The starting design is a 72-residue minibinder that lays its first and third helices against a largely helical, acidic face of its target, a DUF7684 domain-containing protein from Oxalobacteraceae.

Target sequence: MQAHKAHYLQLRPHDALPDLKHLAPFMAVVVIDDDSDEMWRWDVARWLVDSGCRYMLAWGKECASWNEAVEDAALEAFDYEDVAPEQSVLTTAHEDEDLDEVFWFARHRASHPALRFSTAVILHVAMRGRPDELLAQFADA

Starting binder sequence: SYAAEIMGRLLGRAQRQVATVLKNYPVSGADRRRFEELLAGMEEAAKSTSPPSVKRFSRYFKETFAIIDRVR

Backbone model:
């Protein structure tokens, strides 16, 4: 299913993490412009899983570390047990790709075995926001 | 095994974040002792992939992060 409603959220260390449960289940594209500390990544990863993110795509600085954090948070949230398919959390790290390729993948190829996503959340890890640019780039992909 | 690799990775995460918390936040003597017990329990539980050991690991991990979240 193709996500065709995008929300933009800028994330900075020390910002409160808003309640996204009304969007569940959703796909998240984490666009990482800045370095981040491990403790904060872990806070965000747990928050994503608890909020109902069921597919997370990571691009940018340390995207493999963001991918691992979300994968670990999902395993821990479900006590390392097999889960019903609709509870499973998929993660992909997109190294050596352009962001427009990742947005295209999210809209056209990304697939969850049990869920279809109508909502995507662009999570912009950056001290400086770019909401109009990223939303337009996602819409044009 | 995959389960052993996962528990090793998560133990490392707990160890690093406990160390960061002890360095940067006021932590009571009781909580410091509990961190030590929990990390040791996780290390011991991670030596086995049996379901009871994995469940013990998970319980210790959850308590560790509950304390971390409380003291920050």
């Amino acid at each position: 299913m193709q996500a065709h409603k995008a929300h933009y959220l800028q994330l900075r260390p020390h910002d409160a993490l808003p309640d996204l449960k009304h969007l569940a289940p959703f796909m998240a594209v984490v666009v990482i412009d800045d370095d981040s500390d491990e403790m904060w990544r872990w806070d965000v990863a747990r928050w994503l899983v608890d909020s109902g993110c069921r597919y997370m795509l990571a691009w940018g600085k340390e995207c493999a570390s963001w991918n691992e954090a979300v994968e670990d948070a999902a395993l821990e949230a479900f006590d390392y047990e097999d889960v019903a398919p609709e509870q499973s959390v998929l993660t992909t790290a997109h190294e050596d790709e352009d962001l427009d390729e990742v947005f295209w993948f999210a809209r056209h190829r990304a697939s969850h075995p049990a869920l279809r996503f109508s909502t995507a959340v662009i999570l912009h890890v950056a001290m400086r926001g770019r909401p109009d640019e990223l939303l337009a780039q996602f819409a044009d992909a | 095994s995959y389960a052993a690799e996962i528990m090793g990775r998560l133990l490392g995460r707990a160890q690093r974040q406990v160390a960061t918390v002890l360095k940067n936040y006021p932590v009571s003597g009781a909580d410091r002792r509990r961190f030590e017990e929990l990390l040791a329990g996780m290390e011991e539980a991670a030596k086995s992939t049996s379901p009871p050991s994995v469940k013990r690991f998970s319980r210790y991990f959850k308590e560790t992060f509950a304390i971390i979240d409380r003291v920050r």

From helix 1, binder Arg9, Arg13 and Arg16 form salt bridges across target Glu38, Glu68, Glu71 and Asp72. Binder Gln17, Phe61 and Phe65 gather around target Trp42, while binder Ile6, Leu10, Val54, Phe57 and Ser58 meet Tyr80 in a target loop. All structures and binding effects here are computed, not measured. Each mutant is compared with the parent sequence, the best design up to that point.

Does Q17F render the binder less effective at binding the target?

Prediction: No, more effective. In helix 1, binder Gln17 rests against target Met39 and Trp42. Phenylalanine keeps those contacts and also reaches target Glu38. An aromatic ring probably suits the greasy methionine and tryptophan surface better than a polar amide does. Q17F joins the parent sequence.

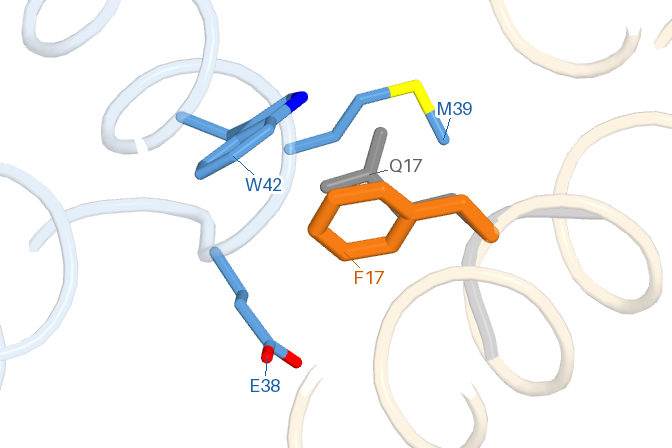
Q17F beside target Glu38, Met39 and Trp42, with the old side chain in gray, the new one in orange and target residues in blue. In every panel, a dashed line is a polar contact in that particular model; the text follows the consensus of the predictions, so the two can differ.

Is the F57I mutant a weaker or stronger partner for the target?

Prediction: Apparently neither. Binder Phe57, in helix 3, leans on target Tyr80, whereas isoleucine finds no lasting contact. Other interactions lapse too, including the hydrogen bond from binder Ser58 to target Asp79, so the ring seems dispensable despite its place at the interface. The parent sequence is unchanged.

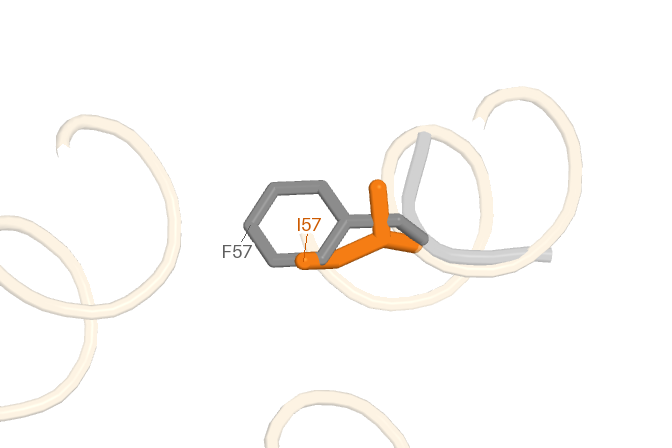
F57I, with the old binder laid onto the new pose and no target residue near enough to draw.

Say we engineer R13K, F17N, S58A and R72E into the binder. Gain, loss, or no real change in binding?

Prediction: A large loss. Binder Lys13 keeps the salt bridge to target Glu38 but not those to Glu68 and Asp72. Binder Asn17 lets go of target Glu38 and Trp42, and binder Ala58 cannot hydrogen-bond to target Asp79. In a binder loop, Glu72 puts a negative charge beside target Asp43, the arginine's former partner. Any of these could contribute, and none is kept.

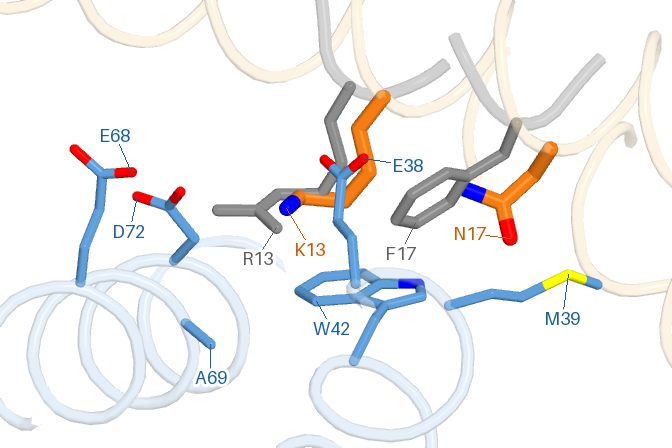
R13K and F17N near target Glu38, Met39, Trp42, Glu68 and Asp72.

Which better describes the R9L mutant: a stronger binder than the parent sequence, or a weaker one?

Prediction: A much weaker one. Binder Arg9, in helix 1, pairs with target Glu68 and Asp72. Leucine, shorter and uncharged, makes no stable contact, and binder Arg13 also loses its bridge to target Glu68. This acidic patch appears to call for a long, positive side chain. Arg9 stays.

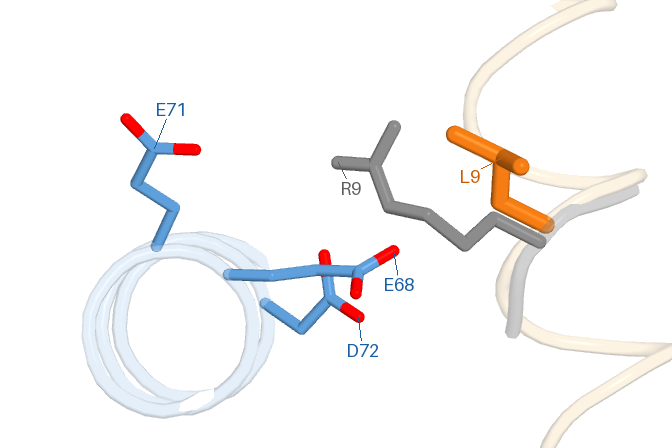
R9L facing target Glu68, Glu71 and Asp72.

Could you check whether R13L, F17G, F65D and R72K together give the target a stronger partner than the parent sequence?

Prediction: No, a far weaker one. Binder Leu13 trades salt bridges for packing against target Glu38, Met39 and Trp42. Binder Gly17 only grazes target Met39, and binder Lys72 hardly reaches target Asp43. Binder Asp65 gains a hydrogen bond to target Trp42 and a salt bridge to Arg46, but these apparently cannot offset the losses. The set is discarded.

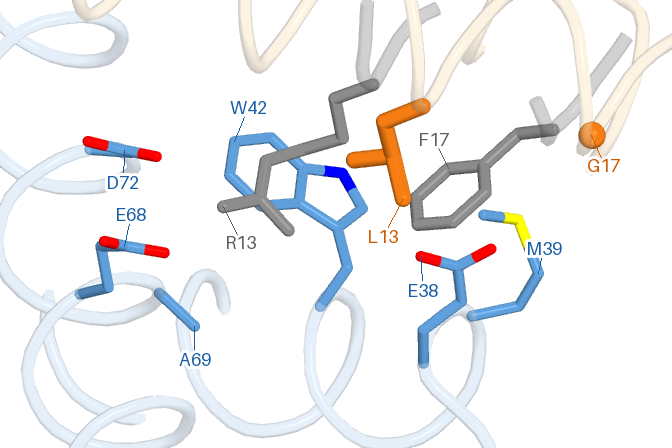
R13L and F17G with target Glu38, Met39, Trp42, Glu68 and Asp72.

Does the binder bind the target better with R16E?

Prediction: No, worse. Binder Arg16, in helix 1, forms a salt bridge with target Glu38. Glutamate removes that attraction and sets like charges side by side, which plausibly accounts for the decline. The parent sequence keeps its arginine.

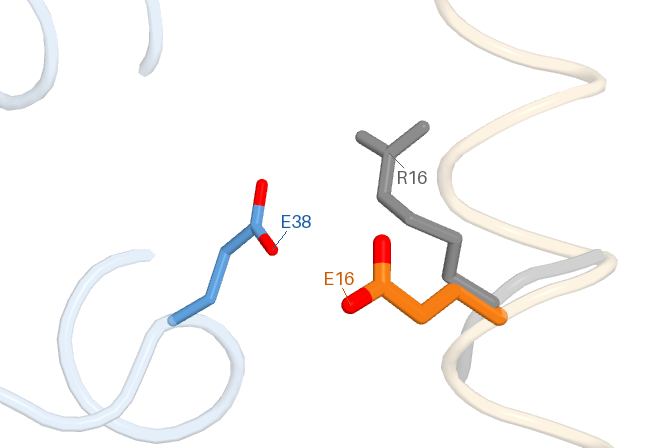
R16E next to target Glu38.

Does R16M render the binder less effective at binding the target?

Prediction: Yes, far less effective. Methionine lies against target Glu38 and Met39 but cannot replace the salt bridge. Binder Arg13 also loses its bridges to target Glu38 and Glu68, and binder Phe17 parts from target Glu38. Losing the positive charge is the likely cost common to both mutations at position 16, though the contacts do not settle why a neutral residue fares worse than an acidic one. Arg16 stays.

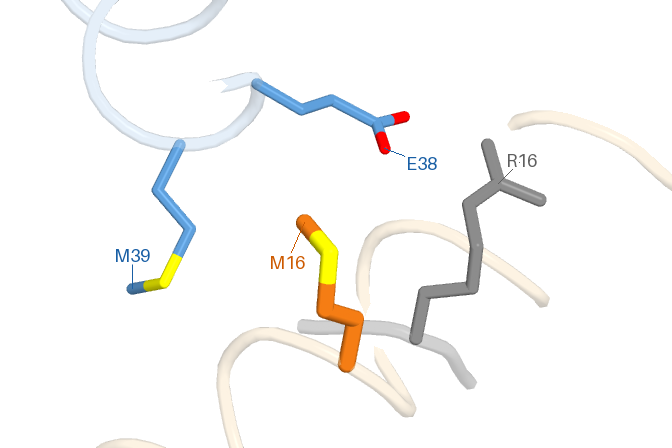
R16M alongside target Glu38 and Met39.

Is the L10Q mutant a weaker or stronger partner for the target?

Prediction: Stronger, it appears. Binder Leu10, in helix 1, sits against target Asp72 and Tyr80. Glutamine preserves that packing and adds a hydrogen bond to the tyrosine, and an amide may simply suit this partly polar spot better. The gain comes even though binder Arg13 loses its bridges to target Glu38 and Glu68, so those losses alone are unlikely to explain R16M. L10Q is carried forward.

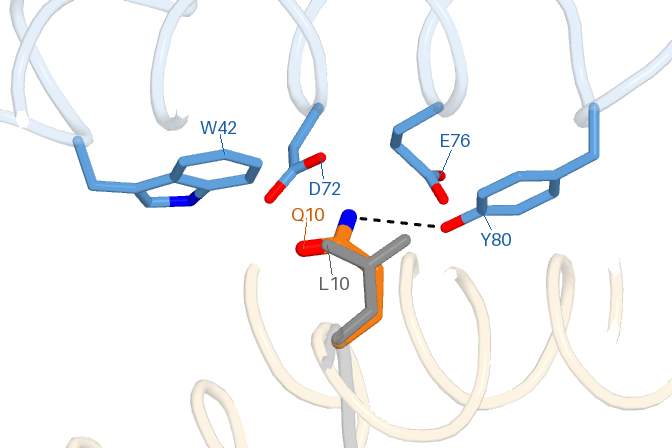
L10Q among target Trp42, Asp72, Glu76 and Tyr80.

Say we build V18T, P52E, S58F and F65M into the binder. Gain, loss, or no real change in binding?

Prediction: Gain. In helix 3, binder Phe58 gives up serine's hydrogen bond to target Asp79 and sets a ring against Tyr80, while binder Met65 takes over the contact with target Trp42. Binder positions 18 and 52 have no lasting target contact before or after. Binder Arg13 regains its bridge to target Glu68, while binder Gln10 and Val54 lose their packing. Aromatic contact with target Tyr80 is a plausible benefit, but no single mutation can be credited. All four enter the parent sequence.

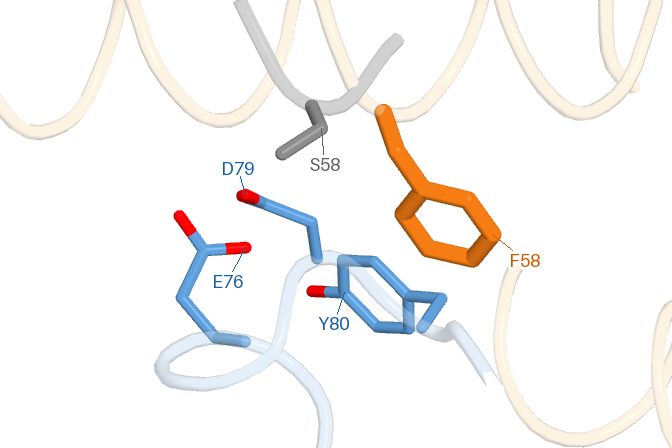
S58F near target Glu76, Asp79 and Tyr80.

Which better describes the mutant carrying R13K, F61I, D69G and R72Q: a stronger binder than the parent sequence, or a weaker one?

Prediction: A much weaker one. Binder Lys13 bridges to target Asp72 and Glu76 but misses Glu68. Binder Ile61 touches target Tyr80 instead of Trp42 and Glu76, binder Gly69 forfeits the salt bridge to target Arg46, and binder Gln72 holds target Asp43 by a hydrogen bond in place of a charge pair. The damage may be spread over several sites, and the set is dropped.

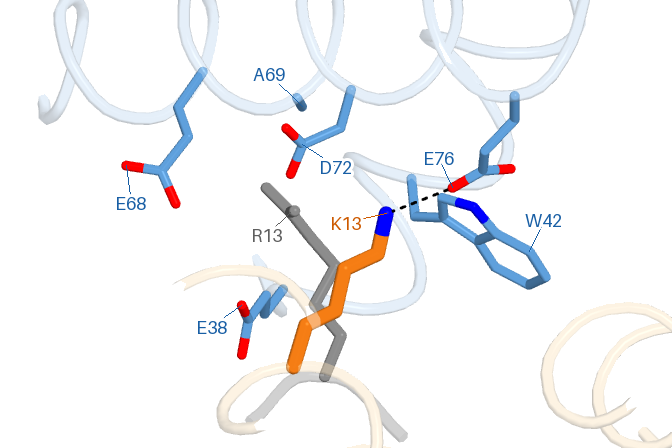
R13K with target Glu38, Trp42, Glu68, Asp72 and Glu76.

Could you check whether Q10G, F17L, F58I and R72I together give the target a stronger partner?

Prediction: No, a far weaker one. Binder Gly10 loses the hydrogen bond to target Tyr80, and binder Ile72 keeps touching target Met39 but loses the salt bridge to Asp43. Binder Leu17 meets the same residues as the ring it replaces, and binder Ile58 meets target Asp79 as well as Tyr80. Lost polar bonds and smaller nonpolar surfaces could both matter. The parent sequence stands.

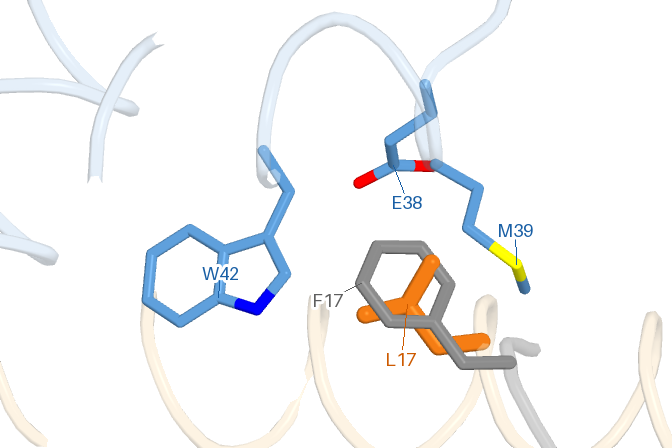
F17L beside target Glu38, Met39 and Trp42.

Does the binder bind the target better with R13P?

Prediction: No, far worse. Binder Arg13 lies against target Trp42 and pairs with Glu68 and Asp72, whereas proline merely brushes target Glu38. Binder Phe61 and Lys62 also lose their hold on target Glu76. Proline lacks a backbone amide hydrogen and may distort helix 1, so the cost need not come from charge alone. Arg13 is retained.

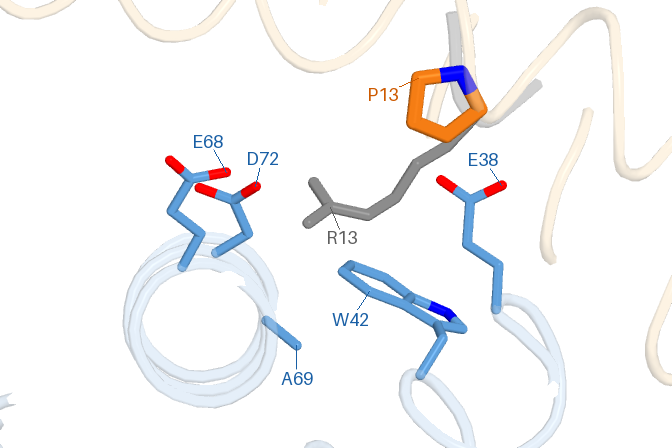
R13P near target Glu38, Trp42, Glu68 and Asp72.

Does Y2F render the binder less effective at binding the target?

Prediction: No; about equally effective. Binder Tyr2, at the start of helix 1, only skims target Leu75, and phenylalanine has no steady contact. The hydroxyl seems to contribute little, and the mutation is not adopted.

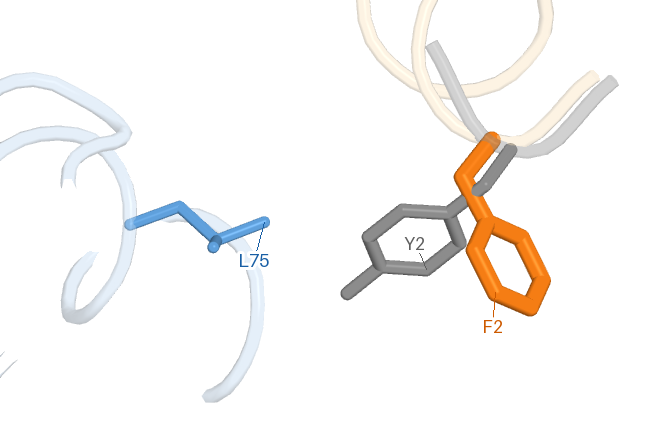
Y2F with target Leu75.

Is the Y2R mutant a weaker or stronger partner for the target?

Prediction: Apparently neither. Like tyrosine, binder Arg2 just grazes target Leu75. It finds no acidic partner, which suggests that extra positive charge does little unless it is well placed. The parent sequence is unchanged.

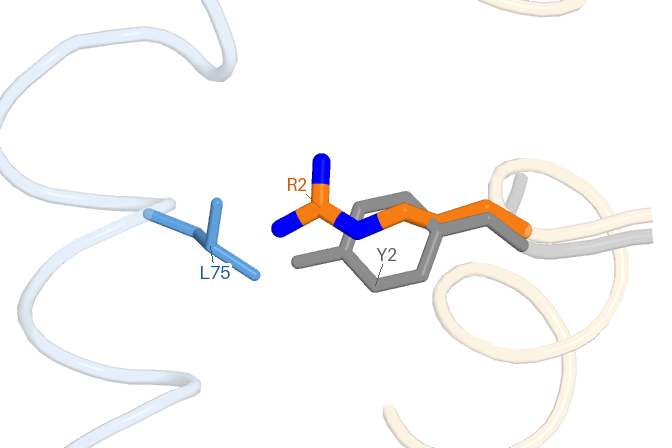
Y2R near target Leu75.

Say we engineer Y2I into the binder. Gain, loss, or no real change in binding?

Prediction: No real change. Isoleucine gives up the faint touch on target Leu75. With aromatic, charged and branched side chains all faring alike, binder position 2 appears peripheral. Tyr2 remains.

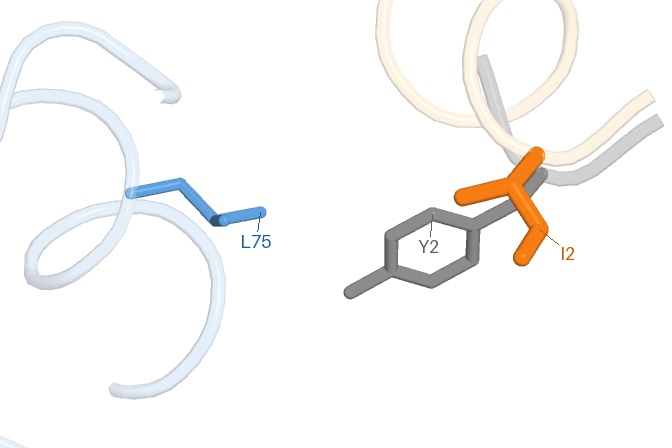
Y2I and target Leu75.

Which better describes the Q10W mutant: a stronger binder than the parent sequence, or a weaker one?

Prediction: A weaker one. Tryptophan spreads over target Asp72, Leu75, Glu76 and Tyr80, and hydrogen-bonds to Asp72 instead of Tyr80. Meanwhile binder Ile6 leaves target Leu75, and binder Arg13 and Lys62 lose their bridges to target Glu68 and Glu76, respectively. The bulky ring probably wins its contacts at its neighbors' expense. Gln10 stays.

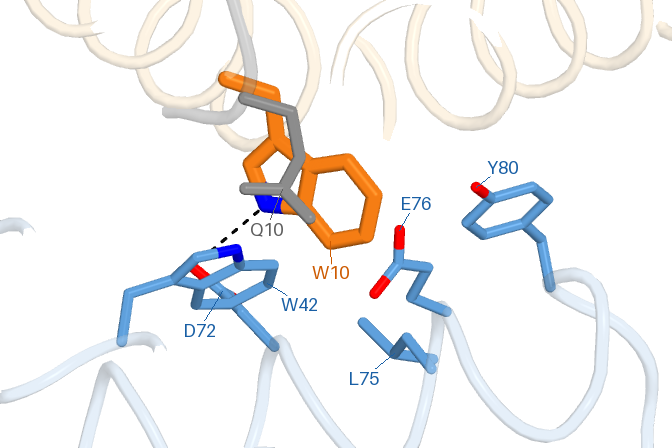
Q10W among target Trp42, Asp72, Leu75, Glu76 and Tyr80.

Could you check whether Q10R, R16T, F58M and F61P together give the target a stronger partner?

Prediction: No, a much weaker one. Binder Arg10 exchanges the hydrogen bond to target Tyr80 for a bridge to Glu76, which binder Lys62 loses. Binder Met58 still meets target Tyr80, but binder Thr16 loses the salt bridge to target Glu38. Binder Pro61 abandons target Trp42, scarcely reaches Glu76 and may bend helix 3. These effects cannot be separated, and none of the mutations is kept.

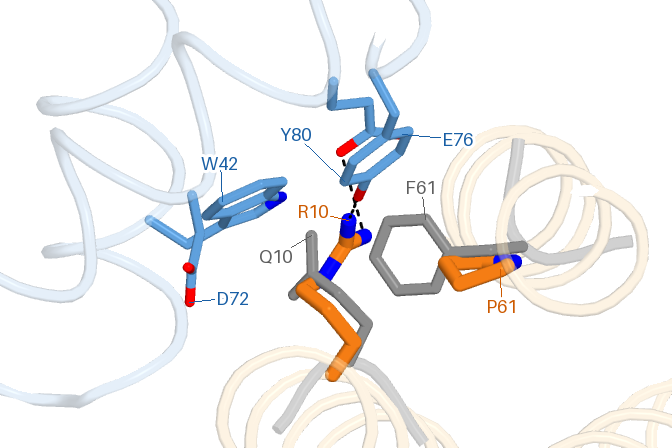
Q10R and F61P with target Trp42, Asp72, Glu76 and Tyr80.

Does the binder bind the target better with K62N?

Prediction: No, worse. From helix 3, binder Lys62 forms salt bridges with target Glu76 and Asp79. Asparagine hardly reaches either, and binder Phe61 slips off target Glu76. Lysine's length and charge both seem useful here, and it stays.

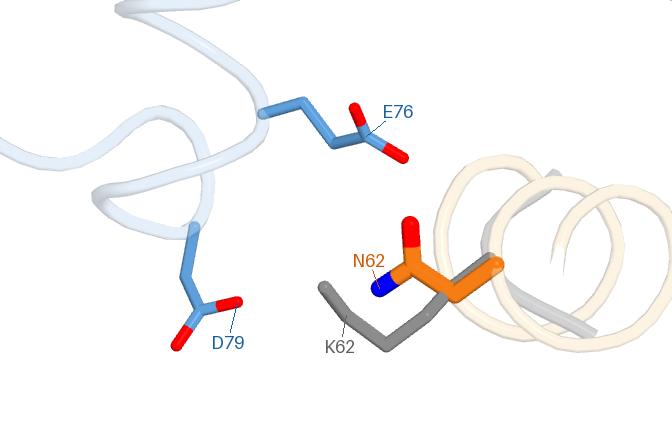
K62N facing target Glu76 and Asp79.

The best design overall carries L10Q, Q17F, V18T, P52E, S58F and F65M. It is predicted to bind far better than the starting design, and its interface is modelled with confidence.

Final binder sequence: SYAAEIMGRQLGRAQRFTATVLKNYPVSGADRRRFEELLAGMEEAAKSTSPESVKRFFRYFKETMAIIDRVR

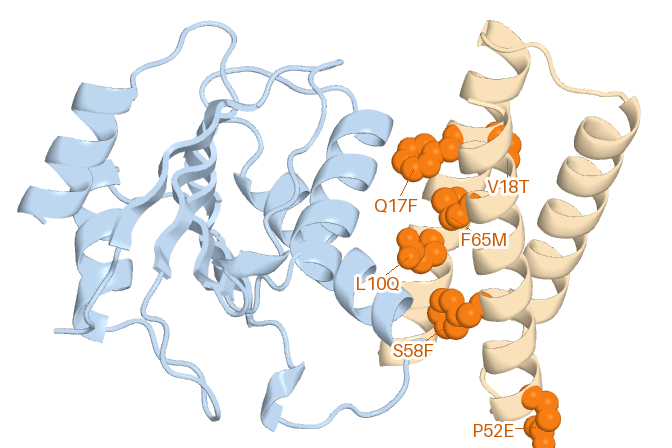
The final complex, with the target in pale blue, the binder in pale orange and side chains that differ from the start as orange spheres.

The predictions favor a binder that meets this target's acids with long, positive side chains: binder Arg9 and Arg13 at target Glu68 and Asp72, binder Arg16 at target Glu38, and binder Lys62 at target Glu76 and Asp79. They also favor an aromatic ring at binder position 17, over target Met39 and Trp42, and a medium-sized polar residue at binder position 10 that can hydrogen-bond to target Tyr80. Binder Phe58, Phe61 and Met65 add nonpolar cover for target Tyr80 and Trp42, and binder Asp69 and Arg72 pair with target Arg46 and Asp43, though the evidence for these comes only from combined mutations.

Binder positions 2 and 57 tolerate the replacements tried without predicted gain. The predictions argue against neutralizing or reversing the key positive charges, crowding position 10 with a bulky ring, and putting proline in the middle of the contacting helices.